# Minibinder replacements against Desulfoluna pantothenate synthetase

Target, pantothenate synthetase from Desulfoluna: MKMLMHVTFPHEPFNTLVKKGTAVILLDEILEEIKPFSVWFTEENGMRAAVLIINVTNASGLPFYSEPFFLNFDADVHFRIVMSPEDLSNAGLEDLGKKWS

Starting binder: SLLTKAESEAGAEVIREKYRQKKAVVRAKYGGDKDAYLEKLKGPHAEMMADLRVLKAQSEDKSVFNRYFFQ

Predicted starting complex, target first:
């Protein structure tokens, strides 16, 4: 099951890690472990943020992805299910359209 | 001539594995002190990034390296 993982970083400890020159090293440690399909870094509402695409087999798999950000960055983490184009094509939209029209 | 996608992927993995080996040595000495551990990784990490930049410059398919650069 593919999920979008949305991470928002408080200014601390991120600011301190940037001043020490170790923020990127700590992020690399996490990304090496969790191996997301993709990662983008951005800013949201004046806060540093990351957007990840991950694959999770069941609900028990979520802490593997979130705890590194909770524990190392005191981050906020949100998950949402996403569909690939293939996932959407397999949803049976034509049959659903017939049923409900 | 430029490296193929497969040669670039293999070269990148060799560079990442070299870094993992250096990390293991640093972790054995400093793993009980998170700040010291991260500080001691600066040199090995910078070396890995420099090696990846050289490999990227030699590569036909630059997109192989997107996941390694945070700058």
């Amino acid at each position: 099951m593919k999920m979008l993982m949305h991470v928002t970083f408080p200014h601390e400890p991120f600011n301190t890690l940037v001043k020490k020159g170790t923020a990127v090293i700590l992020l690399d440690e996490i990304l090496e472990e969790i191996k997301p399909f993709s990662v983008w870094f951005t800013e949201e509402n004046g806060m540093r943020a990351a957007v990840l695409i991950i694959n999770v087999t069941n609900a028990s798999g979520l802490p593997f992805y979130s705890e590194p950000f909770f524990l190392n960055f005191d981050a906020d983490v949100h998950f949402r299910i996403v569909m690939s184009p293939e996932d959407l094509s397999n949803a049976g939209l034509e049959d659903l359209g017939k049923k409900w029209s | 001539s430029l490296l193929t996608k497969a040669e670039s992927e293999a070269g990148a993995e060799v560079i990442r594995e070299k870094y993992r080996q250096k990390k293991a040595v640093v972790r054995a000495k400093y793993g009980g002190d998170k700040d010291a551990y991260l500080e001691k990784l600066k040199g090995p990490h910078a070396e890995m990034m420099a090696d990846l930049r050289v490999l990227k410059a030699q590569s036909e398919d630059k997109s192989v390296f997107n996941r390694y650069f945070f700058q």

All structures and effects here are computed predictions, and binding has not been measured.

## Histidine in place of Arg16 and Asp35, tyrosine in place of His45

With these three replacements, the binder is expected to bind about as tightly as the starting design, which remains the running best. Binder Arg16 forms salt bridges with target Asp28 and Glu32, whereas histidine only hydrogen-bonds to Glu32. The bridge from binder position 35 to target Lys20 also goes. The tyrosine adds packing against target Asp28, which may offset these losses.

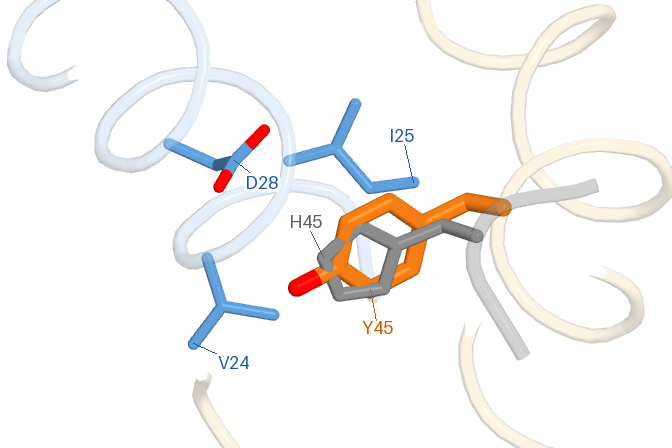
Tyrosine (orange) in place of binder His45 (gray), with target Val24, Ile25 and Asp28 (blue). Throughout, dashed lines are the polar contacts of just the one model drawn; the discussion ignores those that don't recur across predictions.

## Glutamate in place of Lys34

Binding-wise, the glutamate variant is predicted to be impaired. Binder Lys34 hydrogen-bonds to target Asn72, while the shorter, acidic glutamate only grazes target Leu26. The lost bond is a plausible cause.

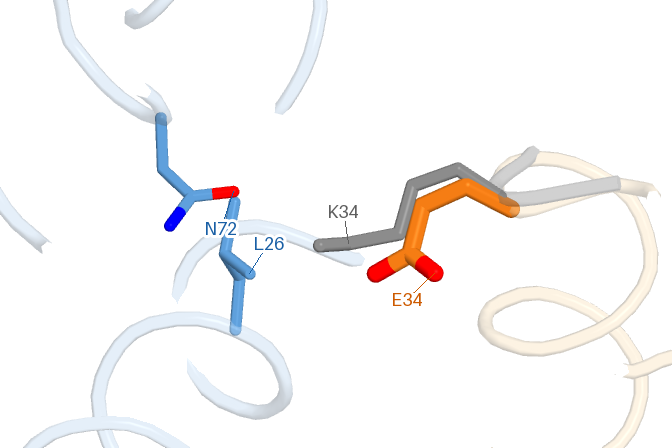
Glutamate in place of binder Lys34, with target Leu26 and Asn72.

## Glycine in place of Asp35

With glycine here, computed binding comes out about equal to the running best, and binder Asp35 stays. Its salt bridge to target Lys20 disappears in the variant, suggesting that this pairing contributes little.

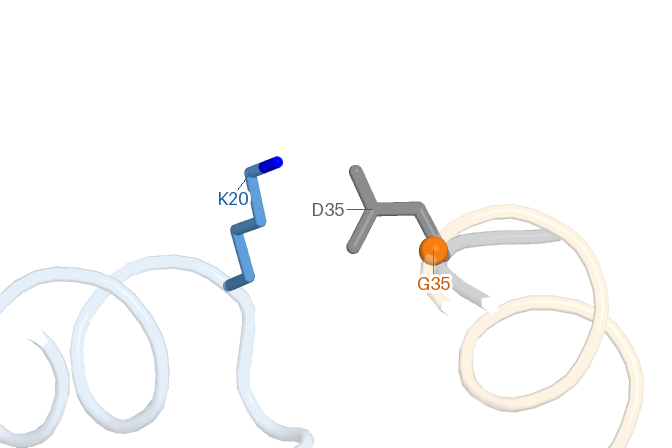
Glycine in place of binder Asp35, with target Lys20.

## Aspartate in place of Lys42

Relative to the running best, aspartate here is likely very detrimental to binding. Binder Lys42 hydrogen-bonds to the backbone of target Lys20 and lies against target Gly21 and Ile25. Aspartate hardly reaches this surface, probably because it lacks both lysine's long aliphatic stem and its donor group.

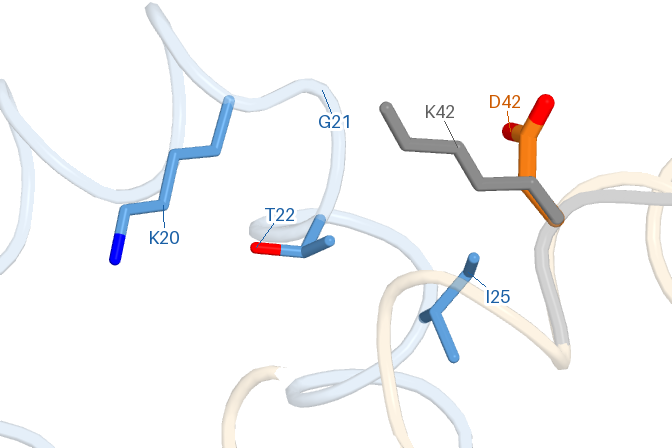
Aspartate in place of binder Lys42, with target Lys20, Gly21, Thr22 and Ile25.

## Glutamate in place of Arg20, asparagine in place of Lys34, proline in place of Met48

If the binder undergoes these replacements, its complex is predicted to form far less readily. The variant cannot be placed reliably on the target, so its contacts are unknown. Glutamate could repel target Glu32, asparagine could miss target Asn72, and proline could disrupt the binder's second helix.

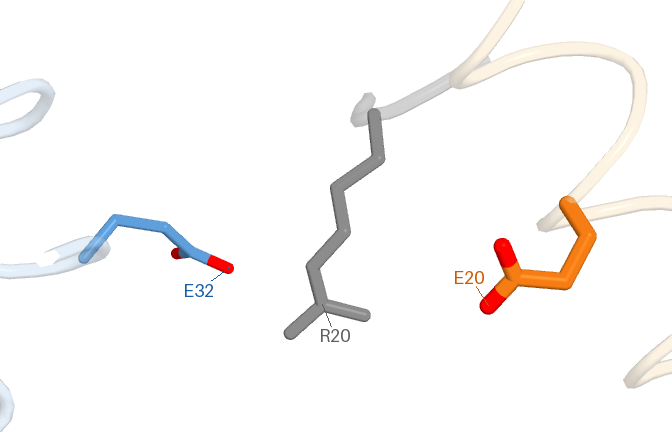
Glutamate in place of binder Arg20, overlaid on the earlier design's pose, with target Glu32.

## Histidine in place of Arg16, glutamate in place of Arg20, arginine in place of Glu39

As far as modelled binding goes, this combination is detrimental. Both original arginines lose their salt bridges. Binder His16 still hydrogen-bonds to target Glu32, but binder Glu20 brings a negative charge beside it, which is probably unfavorable. Binder Arg39 only brushes target Thr22.

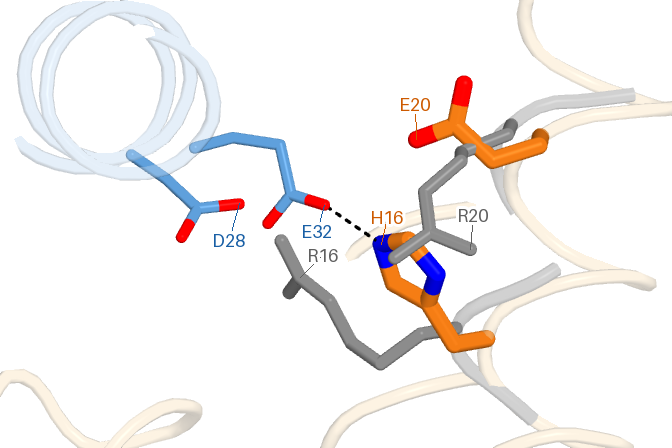
Histidine and glutamate in place of binder Arg16 and Arg20, with target Asp28 and Glu32.

## Arginine in place of Lys23, glutamate in place of Ala36, tyrosine in place of Phe70

With these replacements, the binder is expected to bind more tightly, and this design becomes the running best. Where binder Lys23 pairs with target Glu29, the longer arginine rests against that residue and bridges to target Glu32, on which binder Arg20 also gains packing. Binder position 36 stays out of contact, and position 70 loses its hold on target Asp28 and Leu31. The arginine is a plausible contributor, though no design isolates it.

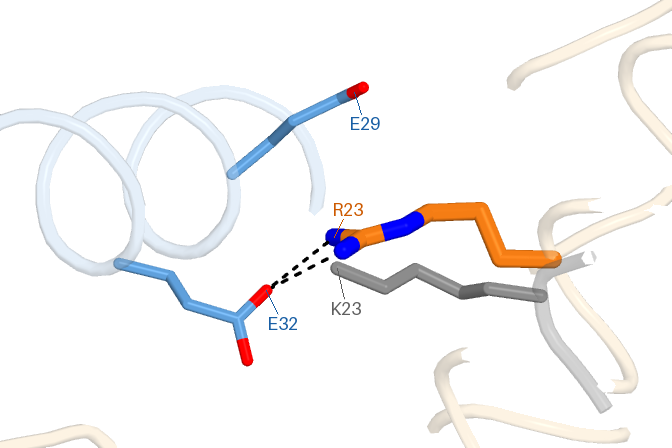
Arginine in place of binder Lys23, with target Glu29 and Glu32.

## Asparagine in place of Arg23, methionine in place of Glu39, tyrosine in place of Arg67

In predicted binding, this variant is impaired. The short, neutral asparagine gives up the salt bridge to target Glu32, and binder Arg20 loses its packing there. Binder Met39 now meets target Lys20 and binder Tyr67 hydrogen-bonds to the backbone of target Leu31, apparently without compensating.

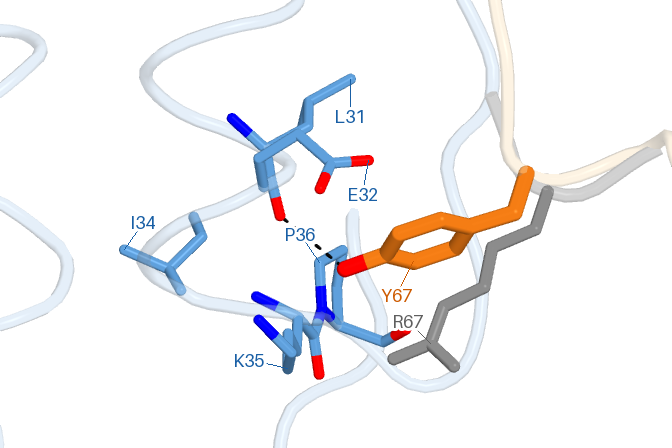
Tyrosine in place of binder Arg67, with target Leu31, Glu32, Ile34, Lys35 and Pro36.

## Isoleucine in place of Leu38

With isoleucine here, computed binding comes out weaker than for the running best. Binder Leu38 sits on target Thr22 and Leu26. Isoleucine, which branches nearer the backbone, trades Leu26 for target Ile25, and binder Asp35 loses its salt bridge while binder Arg23 gains one with target Glu29. Shape seems to matter here as well as hydrophobicity.

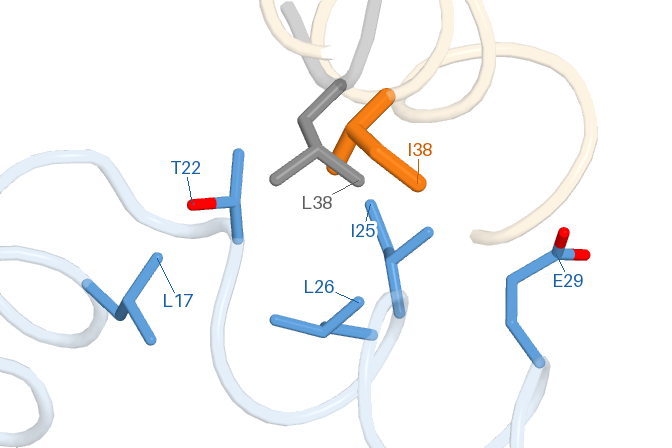
Isoleucine in place of binder Leu38, with target Thr22, Ile25 and Leu26.

## Proline in place of Leu38, serine in place of Glu39, phenylalanine in place of Tyr68

Relative to the running best, this set is likely detrimental to binding. Proline keeps leucine's packing partners, serine skims target Thr22, and phenylalanine makes no lasting contact. Binder His45 loses a hydrogen bond to target Asp28, possibly because proline distorts the helix they share.

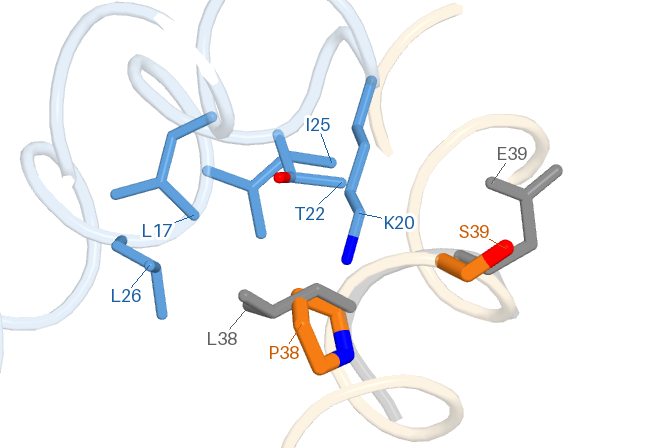
Proline and serine in place of binder Leu38 and Glu39, with target Lys20, Thr22 and Leu26.

## Phenylalanine in place of His45

If the binder takes phenylalanine here, its complex is predicted to form more readily, and the replacement is carried forward. Histidine touches target Ile25 and hydrogen-bonds to target Asp28. Phenylalanine gives up that bond but packs across both residues and target Val24, so broader nonpolar coverage appears to be worth more.

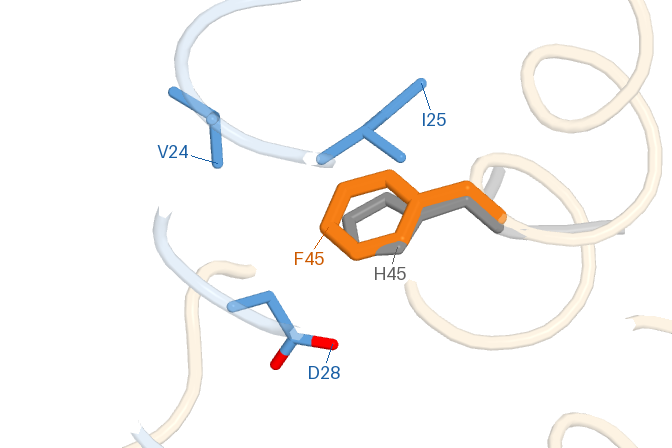
Phenylalanine in place of binder His45, with target Val24, Ile25 and Asp28.

## Glutamine in place of Met49, leucine in place of Lys56, asparagine in place of Gln71

As far as predicted binding goes, these replacements are beneficial together, and all enter the running best. None of these binder positions holds a steady target contact before or after, so contacts do not explain the gain.

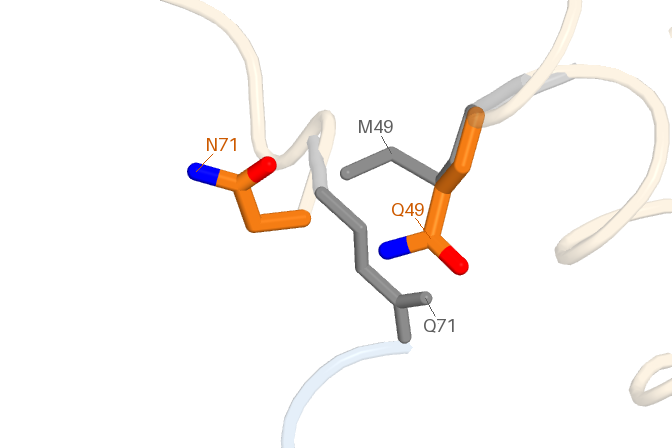
Glutamine and asparagine in place of binder Met49 and Gln71.

## Valine in place of Tyr19

With valine here, the binder is expected to bind less tightly. Binder Tyr19 only grazes target Ile25 and Asp28, and valine loses even that. Binder Arg23 switches its bridge from target Glu32 to Asp28, binder Arg20 approaches the like-charged target Lys35, and binder Lys42 leaves target Thr22. The ring may therefore help position other side chains.

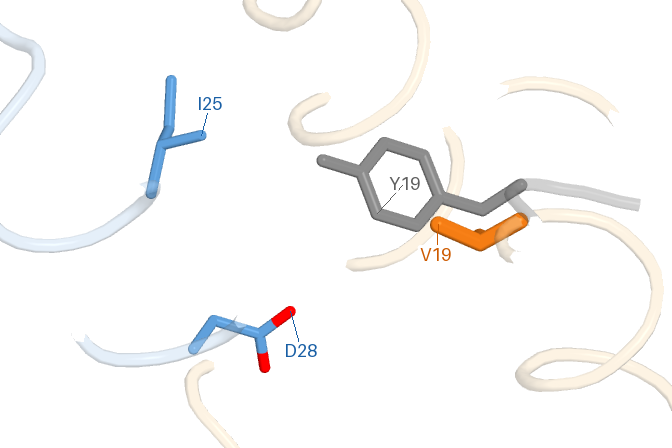
Valine in place of binder Tyr19, with target Ile25 and Asp28.

## Leucine in place of Phe69

Binding-wise, the leucine variant is modelled as impaired. In the running best, binder Phe69 reaches from a loop to cover target Val24, Leu27, Asp28, Leu31 and Phe41. Leucine does not hold this largely hydrophobic patch, and binder Tyr70 moves onto only part of it.

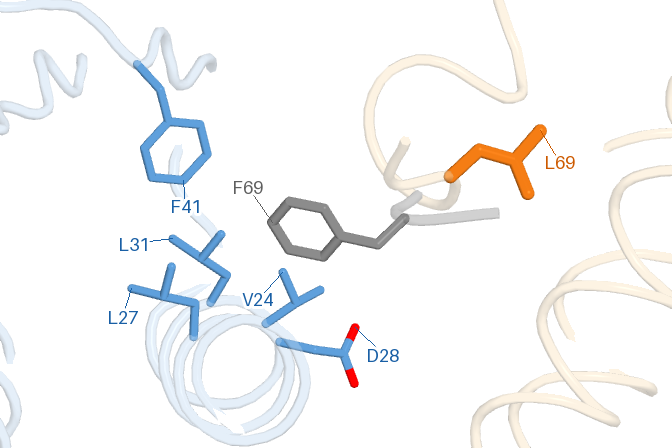
Leucine in place of binder Phe69, with target Val24, Leu27, Asp28, Leu31 and Phe41.

## Leucine in place of Arg20 and Glu39, methionine in place of Phe69

With these replacements, computed binding comes out weaker than for the running best. Binder Leu20 touches target Glu32 but cannot pair with its charge, and binder Arg23 shifts its bridge to target Glu29. Methionine also vacates the hydrophobic patch, which binder Tyr70 partly covers. Either loss could contribute, while binder position 39 stays peripheral.

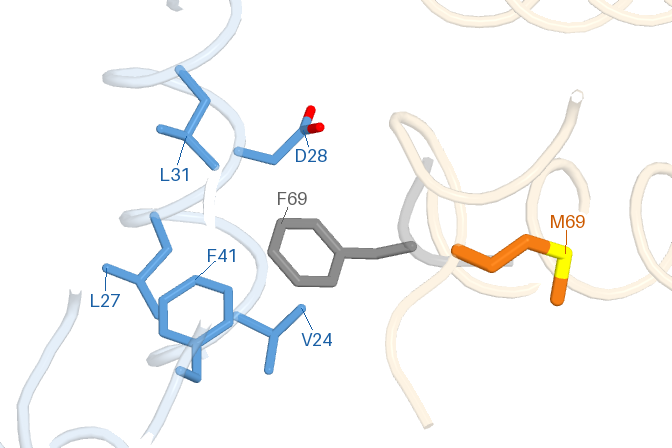
Methionine in place of binder Phe69, with target Val24, Leu27, Asp28, Leu31 and Phe41.

## Leucine in place of Glu39

Alone, this replacement is likely neutral for binding, and the running best stays. Both side chains merely brush target Lys20 and Thr22, which points to binder positions 20 and 69 as the candidates for the preceding loss.

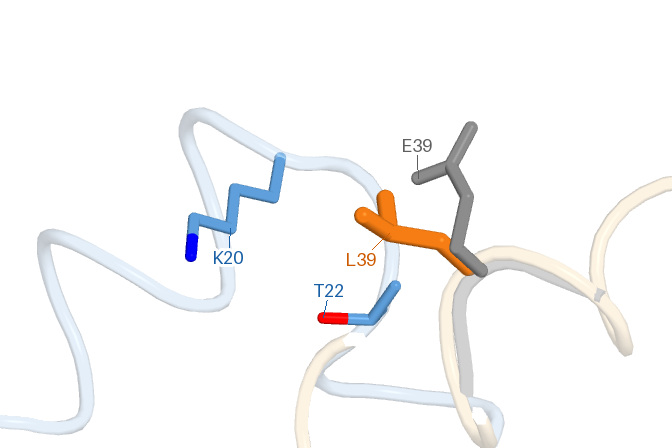
Leucine in place of binder Glu39, with target Lys20 and Thr22.

## The overall best design

The best design carries Arg23, Glu36, Phe45, Gln49, Leu56, Tyr70 and Asn71, and is predicted to bind far better than the start.

Final binder: SLLTKAESEAGAEVIREKYRQKRAVVRAKYGGDKDEYLEKLKGPFAEMQADLRVLLAQSEDKSVFNRYFYN

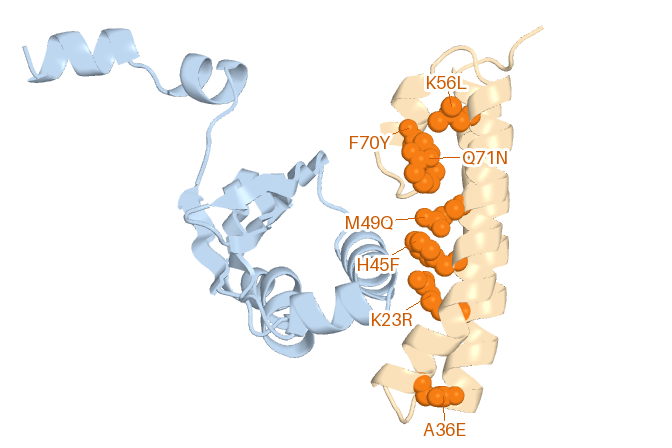
The final complex, with the target pale blue, the binder pale orange and the replaced side chains as orange spheres.

The predictions favor long, positive side chains facing target Asp28, Glu29 and Glu32, supplied by binder Arg16, Arg20, Arg23 and Arg27. They also favor aromatic rings on the adjoining surface: binder Phe45 over target Val24 and Ile25, and binder Phe69 on the patch around target Leu27, Leu31 and Phe41. Binder Lys34 and Lys42 provide reach and hydrogen bonds, binder Leu38 fits against target Thr22 and Leu26, and binder Tyr37 and Leu41, never varied, add packing.

Binder positions 35 and 39 appear tolerant. In the binder, the predictions argue against acidic residues at 34, 42 and probably 20, isoleucine at 38, losing the rings at 19 or 69 and, judging only from combined replacements, proline in the second helix.